User: What is the target, and where does the nanobody sit on it?

Target sequence: MEISKAAELIRFNFPDEIQLWADLGCGSGTFTYALATHLSANSTIYAMDLTSNQLVDSYANVSIEFIQSDFTSGIQLLPELHGVLMANSLHFMEDKRVFLSQLKMKLTSGRRQLLLVEYDTDNGNAWVPFPVSYSSLQKLMAIVGCIKLEKIGEMPSAYQGSMYAALISF

Starting nanobody: EVQLQASGGGLVQPGGSLRLSCAASGITFSTYFMSWYRQAPGKQREVVATISGRGTTWYQDSVEGRFTISRDMAKNTVYLQMNSLKPEDTAVYFCNAKNESDLDLEYWGQGTQVTVSS

Predicted complex (target, then binder):
């Protein structure tokens, strides 16, 4: 996926002030850079992944700090955040409720936002072991608790029907 | 240009072993799932084994315990060790790479024939 397509998928009315965000499970950084195009200049993204990935340390005037860690435990290494991005990474967690409650506690500033990109399916497989459809996300967030959940984008996927982007405000 | 070069197929007797190799170029190897698929005559192509960039493996039930997928990060190469081969393992085997962040971004190697016959 091109950075520009990723950026369009996750587009919303981002705050016009300096932000601290994390990208949990950043992979090669496509969505890290997409997020950077939306954040105000001098914002910071903490990009976290288990593998040693080569990300640039600045994109679109946003600082990128790569952290090689398991995000399920490594979230404790992060400062208090305005937002979190999880693009195709939440589906690796079987018990999402406990993790999302921890993540909610790190979101203490500003609009307290979680931005998710996931496949709109509940059928798991070797590549997406614990999927979360948008309808399942609605049920999950009713248990975890949030102020607002909205689908902000969607796109077709040759892999599995469609992907969605959801914005959660706590 | 992304290339996946699969090799190691051949003719083997039942109970025998083969090791398939797939050398990848043009991708950031650690950010891709590497998989082996197979296609028997008249059947649909099916995934046999997958390994993540982190080394997490998955196997189709019919091959679990007999096949082992592994990867060498320094050589950008994925392997399939096939032991205790059966006639029903006869197929063309394909190497596949899927981006872990975008499963629509995928690449295929050319097939290598595995024939298990007495």
């Amino acid at each position: 996926m091109e950075i520009s397509k990723a950026a369009e998928l996750i587009r919303f009315n981002f705050p016009d002030e300096i932000q601290l965000w994390a990208d949990l499970g950043c992979g090669s950084g496509t969505f890290t850079y997409a997020l950077a195009t939306h954040l105000s200049a001098n914002s910071t993204i903490y990009a976290m992944d288990l593998t040693s990935n080569q990300l640039v340390d600045s994109y679109a005037n946003v600082s990128i700090e790569f952290i090689q860690s398991d995000f399920t435990s490594g979230i404790q290494l992060l400062p208090e955040l305005h937002g979190v991005l999880m693009a195709n990474s939440l589906h690796f967690m079987e018990d999402k409720r406990v993790f999302l409650s921890q993540l909610k506690m790190k979101l203490t500033s500003g609009r307290r936002q979680l931005l998710l990109v996931e496949y709109d399916t509940d059928n798991g497989n070797a590549w997406v072991p614990f999927p979360v459809s948008y309808s399942s996300l609605q049920k999950l967030m009713a248990i975890v608790g949030c102020i607002k959940l909205e689908k902000i984008g969607e796109m077709p996927s040759a892999y599995q029907g469609s992907m969605y982007a959801a914005l959660i405000s706590f | 240009e992304v290339q996946l070069q699969a090799s190691g197929g051949g003719l083997v007797q039942p109970g025998g072993s083969l090791r398939l190799s797939c050398a990848a170029s043009g991708i950031t190897f650690s950010t891709y799932f590497m998989s082996w698929y197979r296609q028997a005559p008249g059947k649909q192509r099916e995934v046999v084994a997958t390994i993540s960039g982190r080394g997490t493996t998955w196997y189709q039930d019919s091959v679990e315990g007999r096949f082992t997928i592994s990867r060498d990060m320094a050589k950008n190469t994925v392997y399939l060790q096939m032991n205790s081969l059966k006639p029903e393992d006869t197929a063309v085997y394909f190497c596949n790479a899927k981006n872990e962040s975008d499963l629509d971004l995928e690449y295929w190697g050319q097939g290598t024939q595995v024939t298990v016959s007495s």

Model: The target is a type 11 methyltransferase from Cytophagales. The site is mostly loops, including those carrying target Ser28, Leu50, Asn88, Trp127 and Ser157 to Tyr159. Numbering is sequential along each chain, with no antibody scheme. All structures and binding effects here are computed, and confirming them would take experiments.

User: What does the substitution L103F do in the first trial?

Model: Binder Leu103, in CDR3, rests against target Tyr119, Trp127 and Tyr159, and its backbone hydrogen-bonds to Tyr119. With phenylalanine, predicted affinity falls sharply, so the starting design remains the baseline, the best design so far. No reliable pose emerges; a rigid ring may not fit among those aromatics.

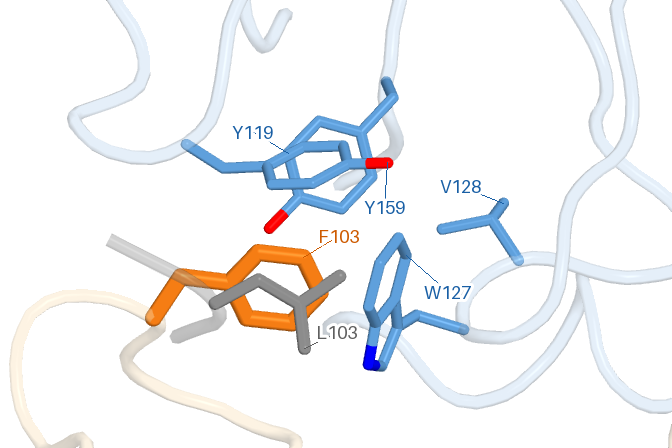
L103F near target Tyr119, Trp127 and Tyr159, with the old side chain gray, the new one orange and target residues blue. Throughout, dashed lines are the polar contacts of just the one model drawn; the text follows the consensus of the predictions, so the two can differ.

User: What about R54V?

Model: Binder Arg54, in CDR2, lies against target Leu50. The substitution is predicted to be helpful and joins the baseline. Valine keeps that contact, and a compact hydrophobic group probably suits leucine better than a long, charged one.

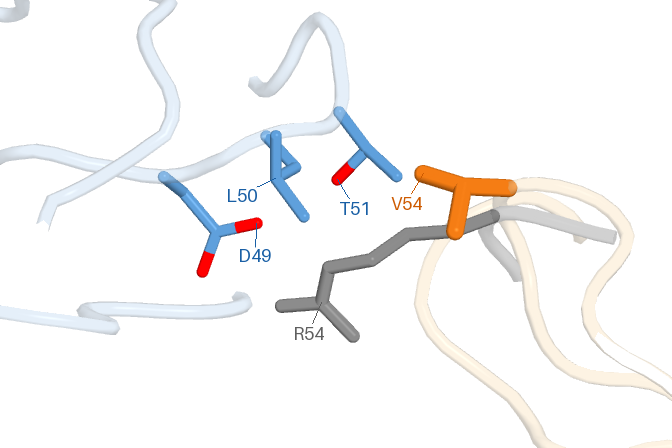
R54V beside target Asp49, Leu50 and Thr51.

User: And G53N, N99Y and L103Y together?

Model: Binder Gly53 in CDR2 grazes target Thr51, binder Asn99 in CDR3 brushes target Ser28, and binder Leu103 sits among the target's aromatics. This variant is much less likely to bind, by the model, and is dropped. Its placement is uncertain, and this trial alone cannot assign the loss to any one substitution.

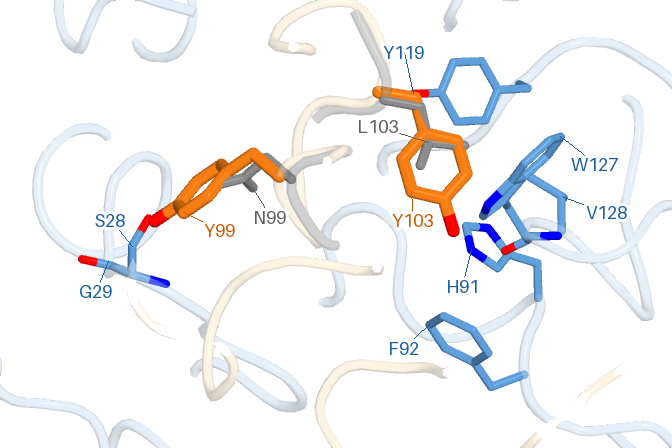
L103Y and N99Y overlaid on the baseline pose, near target Ser28, Tyr119 and Trp127.

User: How does S30K fare?

Model: Binder Ser30, in CDR1, contacts target Thr51. Lysine is computed to be strongly unfavorable, so serine stays. The longer, charged side chain may be hard to accommodate, though there is no dependable pose to show it.

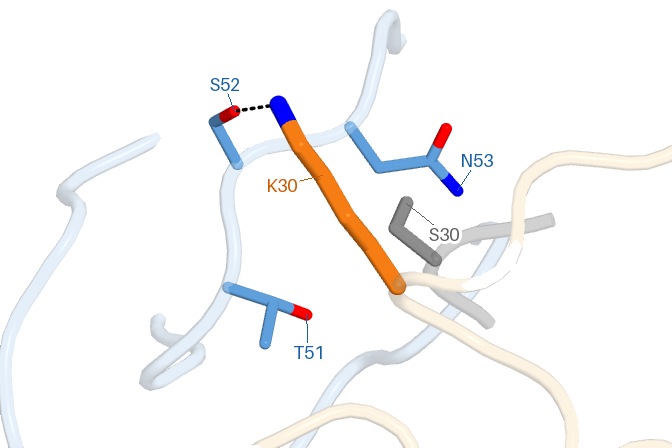
S30K alongside target Thr51, Ser52 and Asn53.

User: What happens with F33T, K98S and S101Y?

Model: Binder Phe33, in CDR1, touches target Phe92 and Trp127. In CDR3, Lys98 also meets target Trp127, and the Ser101 backbone hydrogen-bonds to target Asn88. The combination is predicted to impair binding severely, leaving the baseline unchanged. The model cannot place it with confidence. Lost packing around Trp127 or crowding by the new tyrosine could each contribute.

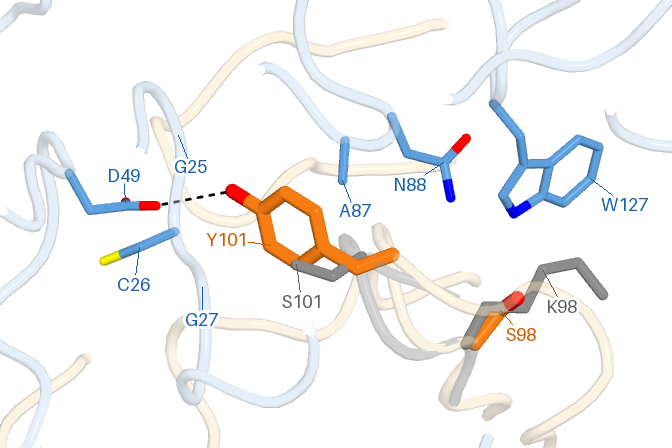
S101Y and K98S with target Gly25, Asp49, Asn88 and Trp127.

User: What does L103Y do alone?

Model: It replaces the leucine lying against target Tyr119, Trp127 and Tyr159. Predicted affinity falls steeply, and leucine is retained. No clear pose results, but the similar outcome with phenylalanine suggests that an aromatic ring is too bulky here.

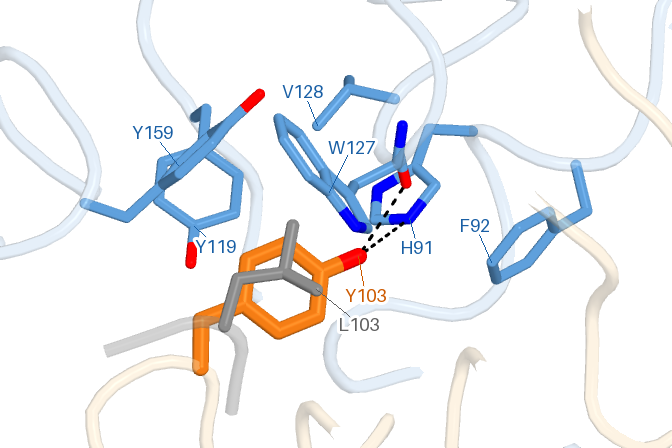
L103Y among target Phe92, Tyr119, Trp127 and Tyr159.

User: And D104F?

Model: Binder Asp104, in CDR3, nestles against target Ser157 and Ala158, hydrogen-bonding to Ser157 and the backbone of Ala158 and Tyr159. The substitution is predicted to be very harmful and is not kept. There is no trustworthy pose, but phenylalanine's side chain cannot make those hydrogen bonds, which likely matters.

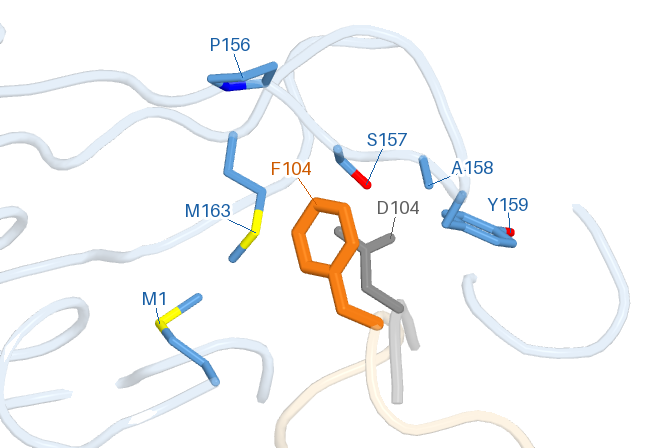
D104F overlaid on the baseline pose, beside target Ser157, Ala158 and Tyr159.

User: What about S35F?

Model: Binder Ser35, in CDR1, hydrogen-bonds to target Trp127. Phenylalanine makes the design far less likely to bind, by the model, so the baseline stands. The binding geometry is unresolved; the ring presumably gives up the hydrogen bond and crowds the tryptophan.

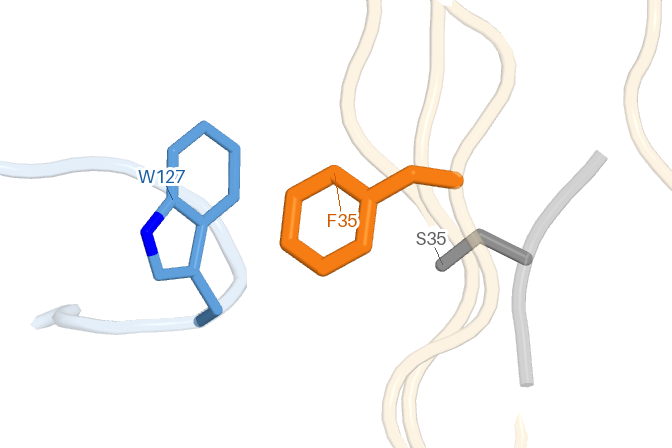
S35F next to target Trp127.

User: How does G53L turn out?

Model: Binder Gly53 makes only glancing contact with target Thr51. Leucine is computed to be highly unfavorable and is discarded. No convincing complex is predicted, and so faint a contact explains little. CDR2 may need glycine's small size or backbone freedom.

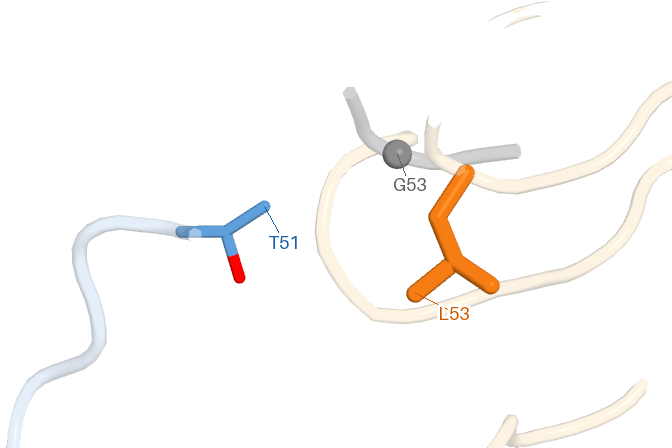
G53L next to target Thr51.

User: What about S35D?

Model: This replaces the binder serine that hydrogen-bonds to target Trp127. Predicted affinity rises sharply, and S35D joins R54V in the baseline. Aspartate keeps the hydrogen bond and also presses against the tryptophan. Its carboxylate is plausibly a better acceptor for the indole NH, while remaining small enough to fit.

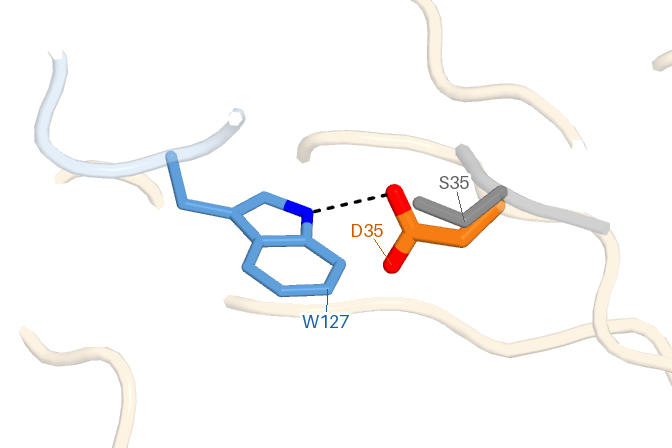
S35D next to target Trp127.

User: What do W58F, N99E and S101N do together?

Model: Binder Trp58, in CDR2, leans on target Ala126. Binder Asn99 skims target Ser28, and the backbone of binder Ser101 bonds to target Asn88. The set is predicted to improve binding, and all three enter the baseline.

Phe58 still meets Ala126, while Glu99 lies against Ser28 and hydrogen-bonds to its side chain and backbone. Asn101 keeps the backbone bond and adds hydrogen bonds to the backbone of target Gly25, Gly27 and Asn88. Elsewhere, binder Thr28 gains contact with target Asn53, and binder Lys98 with target Tyr159. Binder Ser30 trades a hydrogen bond to target Asn53 for one from its own backbone to target Thr51. The richer polar network may explain the gain, but no substitution can be credited alone.

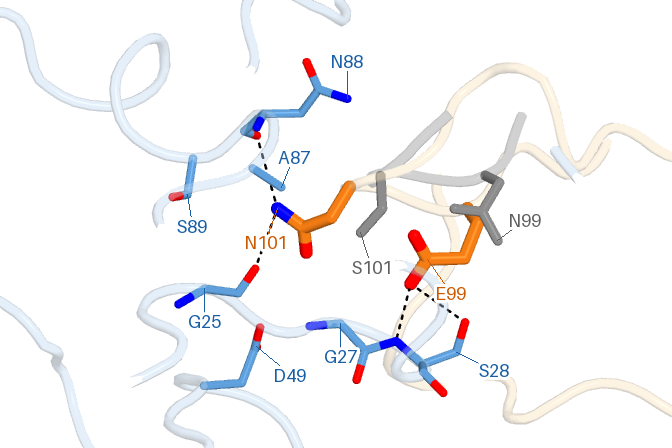
S101N and N99E with target Gly25, Gly27, Ser28 and Asn88.

User: And T31D, F58E and D102G?

Model: Binder Thr31, in CDR1, touches target Gly27 and Ser28, and binder Phe58 touches target Ala126. Asp102, in CDR3, contacts target Met1 and hydrogen-bonds to its backbone. Together the substitutions are predicted to be very harmful, and none is kept. The pose is indeterminate. Burying new negative charges or losing the Met1 contact could be responsible.

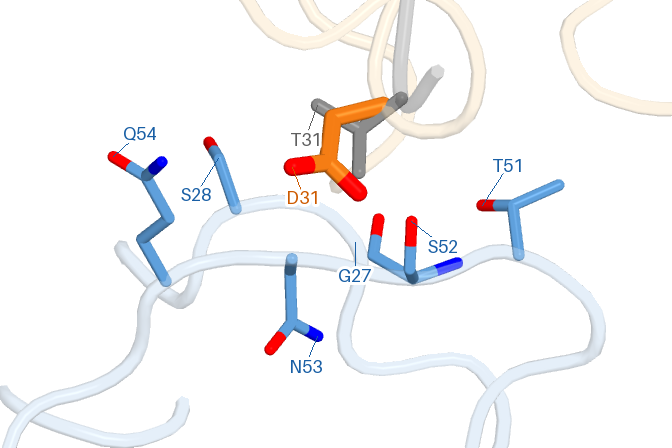
T31D overlaid on the baseline pose, near target Gly27, Ser28 and Thr51.

User: What does F33I do?

Model: Binder Phe33 spans target Phe92 and Trp127. With isoleucine, predicted affinity falls a long way, so phenylalanine stays. Ile33 reaches Trp127 but not Phe92, and binder Lys98 loses contact with target Tyr159. The ring's reach and flat face seem necessary to bridge the target's aromatics.

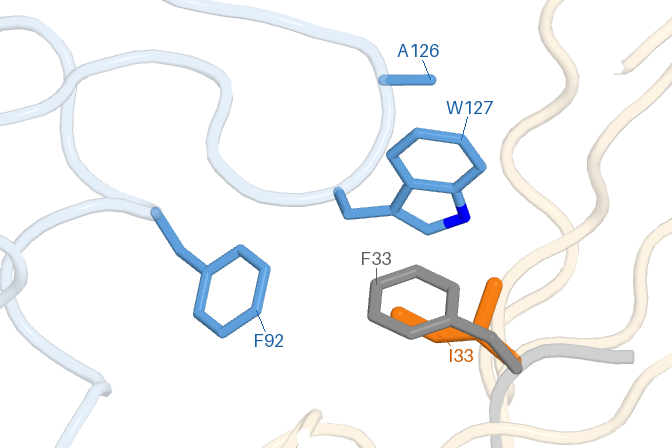
F33I with target Phe92, Ala126 and Trp127.

User: How does D104F fare on the current baseline?

Model: Binder Asp104 still hydrogen-bonds to the target loop from Ser157 to Tyr159. The substitution is again computed to be strongly unfavorable and is left out. This time there is a pose: Phe104 touches target Met1, Met155, Ser157, Ala158 and Met163, but the hydrogen bonds vanish. Binder Ser30 gains packing against target Thr51, while binder Thr28 and Thr31 lose target Asn53 and Ser28, respectively. Broader hydrophobic contact apparently cannot replace the polar anchoring.

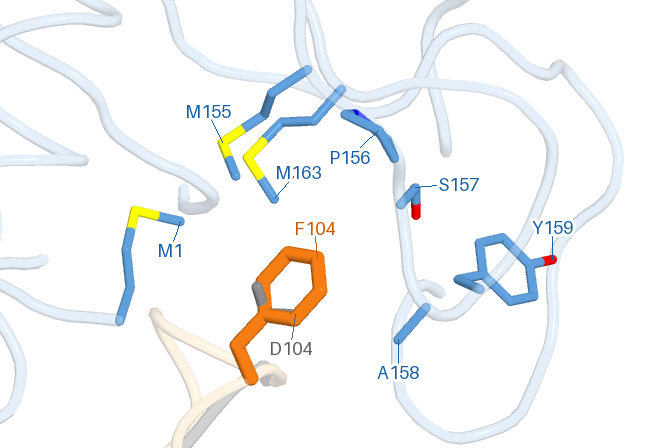
D104F among target Met1, Met155, Ser157, Ala158 and Met163.

User: What about T31F, K98R and N101R?

Model: Binder Thr31 meets target Gly27 and Ser28, and binder Lys98 meets target Trp127 and Tyr159. Binder Asn101 bonds to the backbone of target Gly25, Gly27 and Asn88. The combination is predicted to impair binding, and the baseline holds.

Phe31 adds contacts with target Thr51 and Asn53, while Arg98 loses Tyr159. Arg101 forms a salt bridge with target Asp49 and still engages Gly25 and Asn88, but gives up the bonds to the Gly27 and Asn88 backbone. Binder Thr28 loses Asn53, and binder Ser30 swaps its hydrogen bonds to target Thr51 and Ser52 for packing against Thr51. The lost bonds may outweigh the gains, though the substitutions' effects cannot be separated.

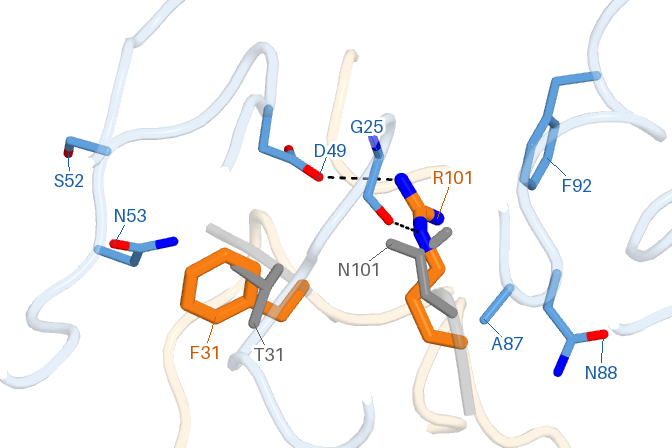
N101R and T31F with target Gly25, Asp49, Asn53 and Asn88.

User: Which design is best overall?

Model: The one carrying S35D, R54V, W58F, N99E and S101N, whose predicted affinity is far above the starting design's and whose interface is modelled with confidence.

Its sequence: EVQLQASGGGLVQPGGSLRLSCAASGITFSTYFMDWYRQAPGKQREVVATISGVGTTFYQDSVEGRFTISRDMAKNTVYLQMNSLKPEDTAVYFCNAKEENDLDLEYWGQGTQVTVSS

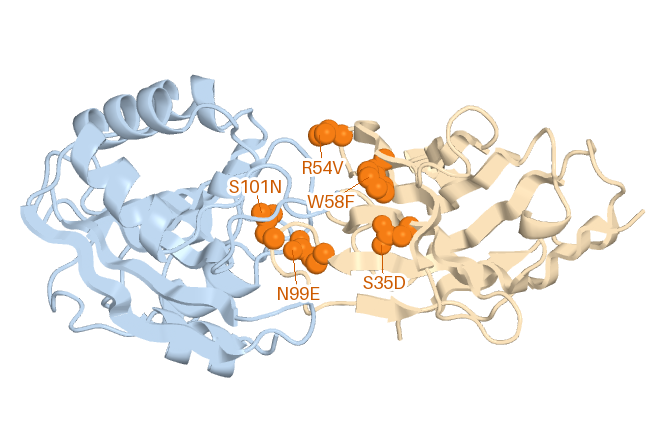
The whole final complex, with the target pale blue, the binder pale orange and side chains that differ from the start as orange spheres.

User: What does this target want from a binder?

Model: The predictions favor a close fit around target Trp127. On the binder, that means aromatic Phe33, aliphatic Leu103 and a small hydrogen-bond acceptor, Asp35, with Tyr37, Val47, Thr50 and Lys98 completing the enclosure.

They also favor polar side chains that engage the target's loop backbones: binder Asp104 and, on the evidence of a joint change with Phe58, Glu99 and Asn101. Against target Leu50, compact, hydrophobic valine is preferred to arginine at binder position 54.

They argue against aromatic rings at binder positions 35, 103 and 104, isoleucine at 33, lysine at 30 and leucine at 53, and against trading the loop hydrogen bonds for extra packing.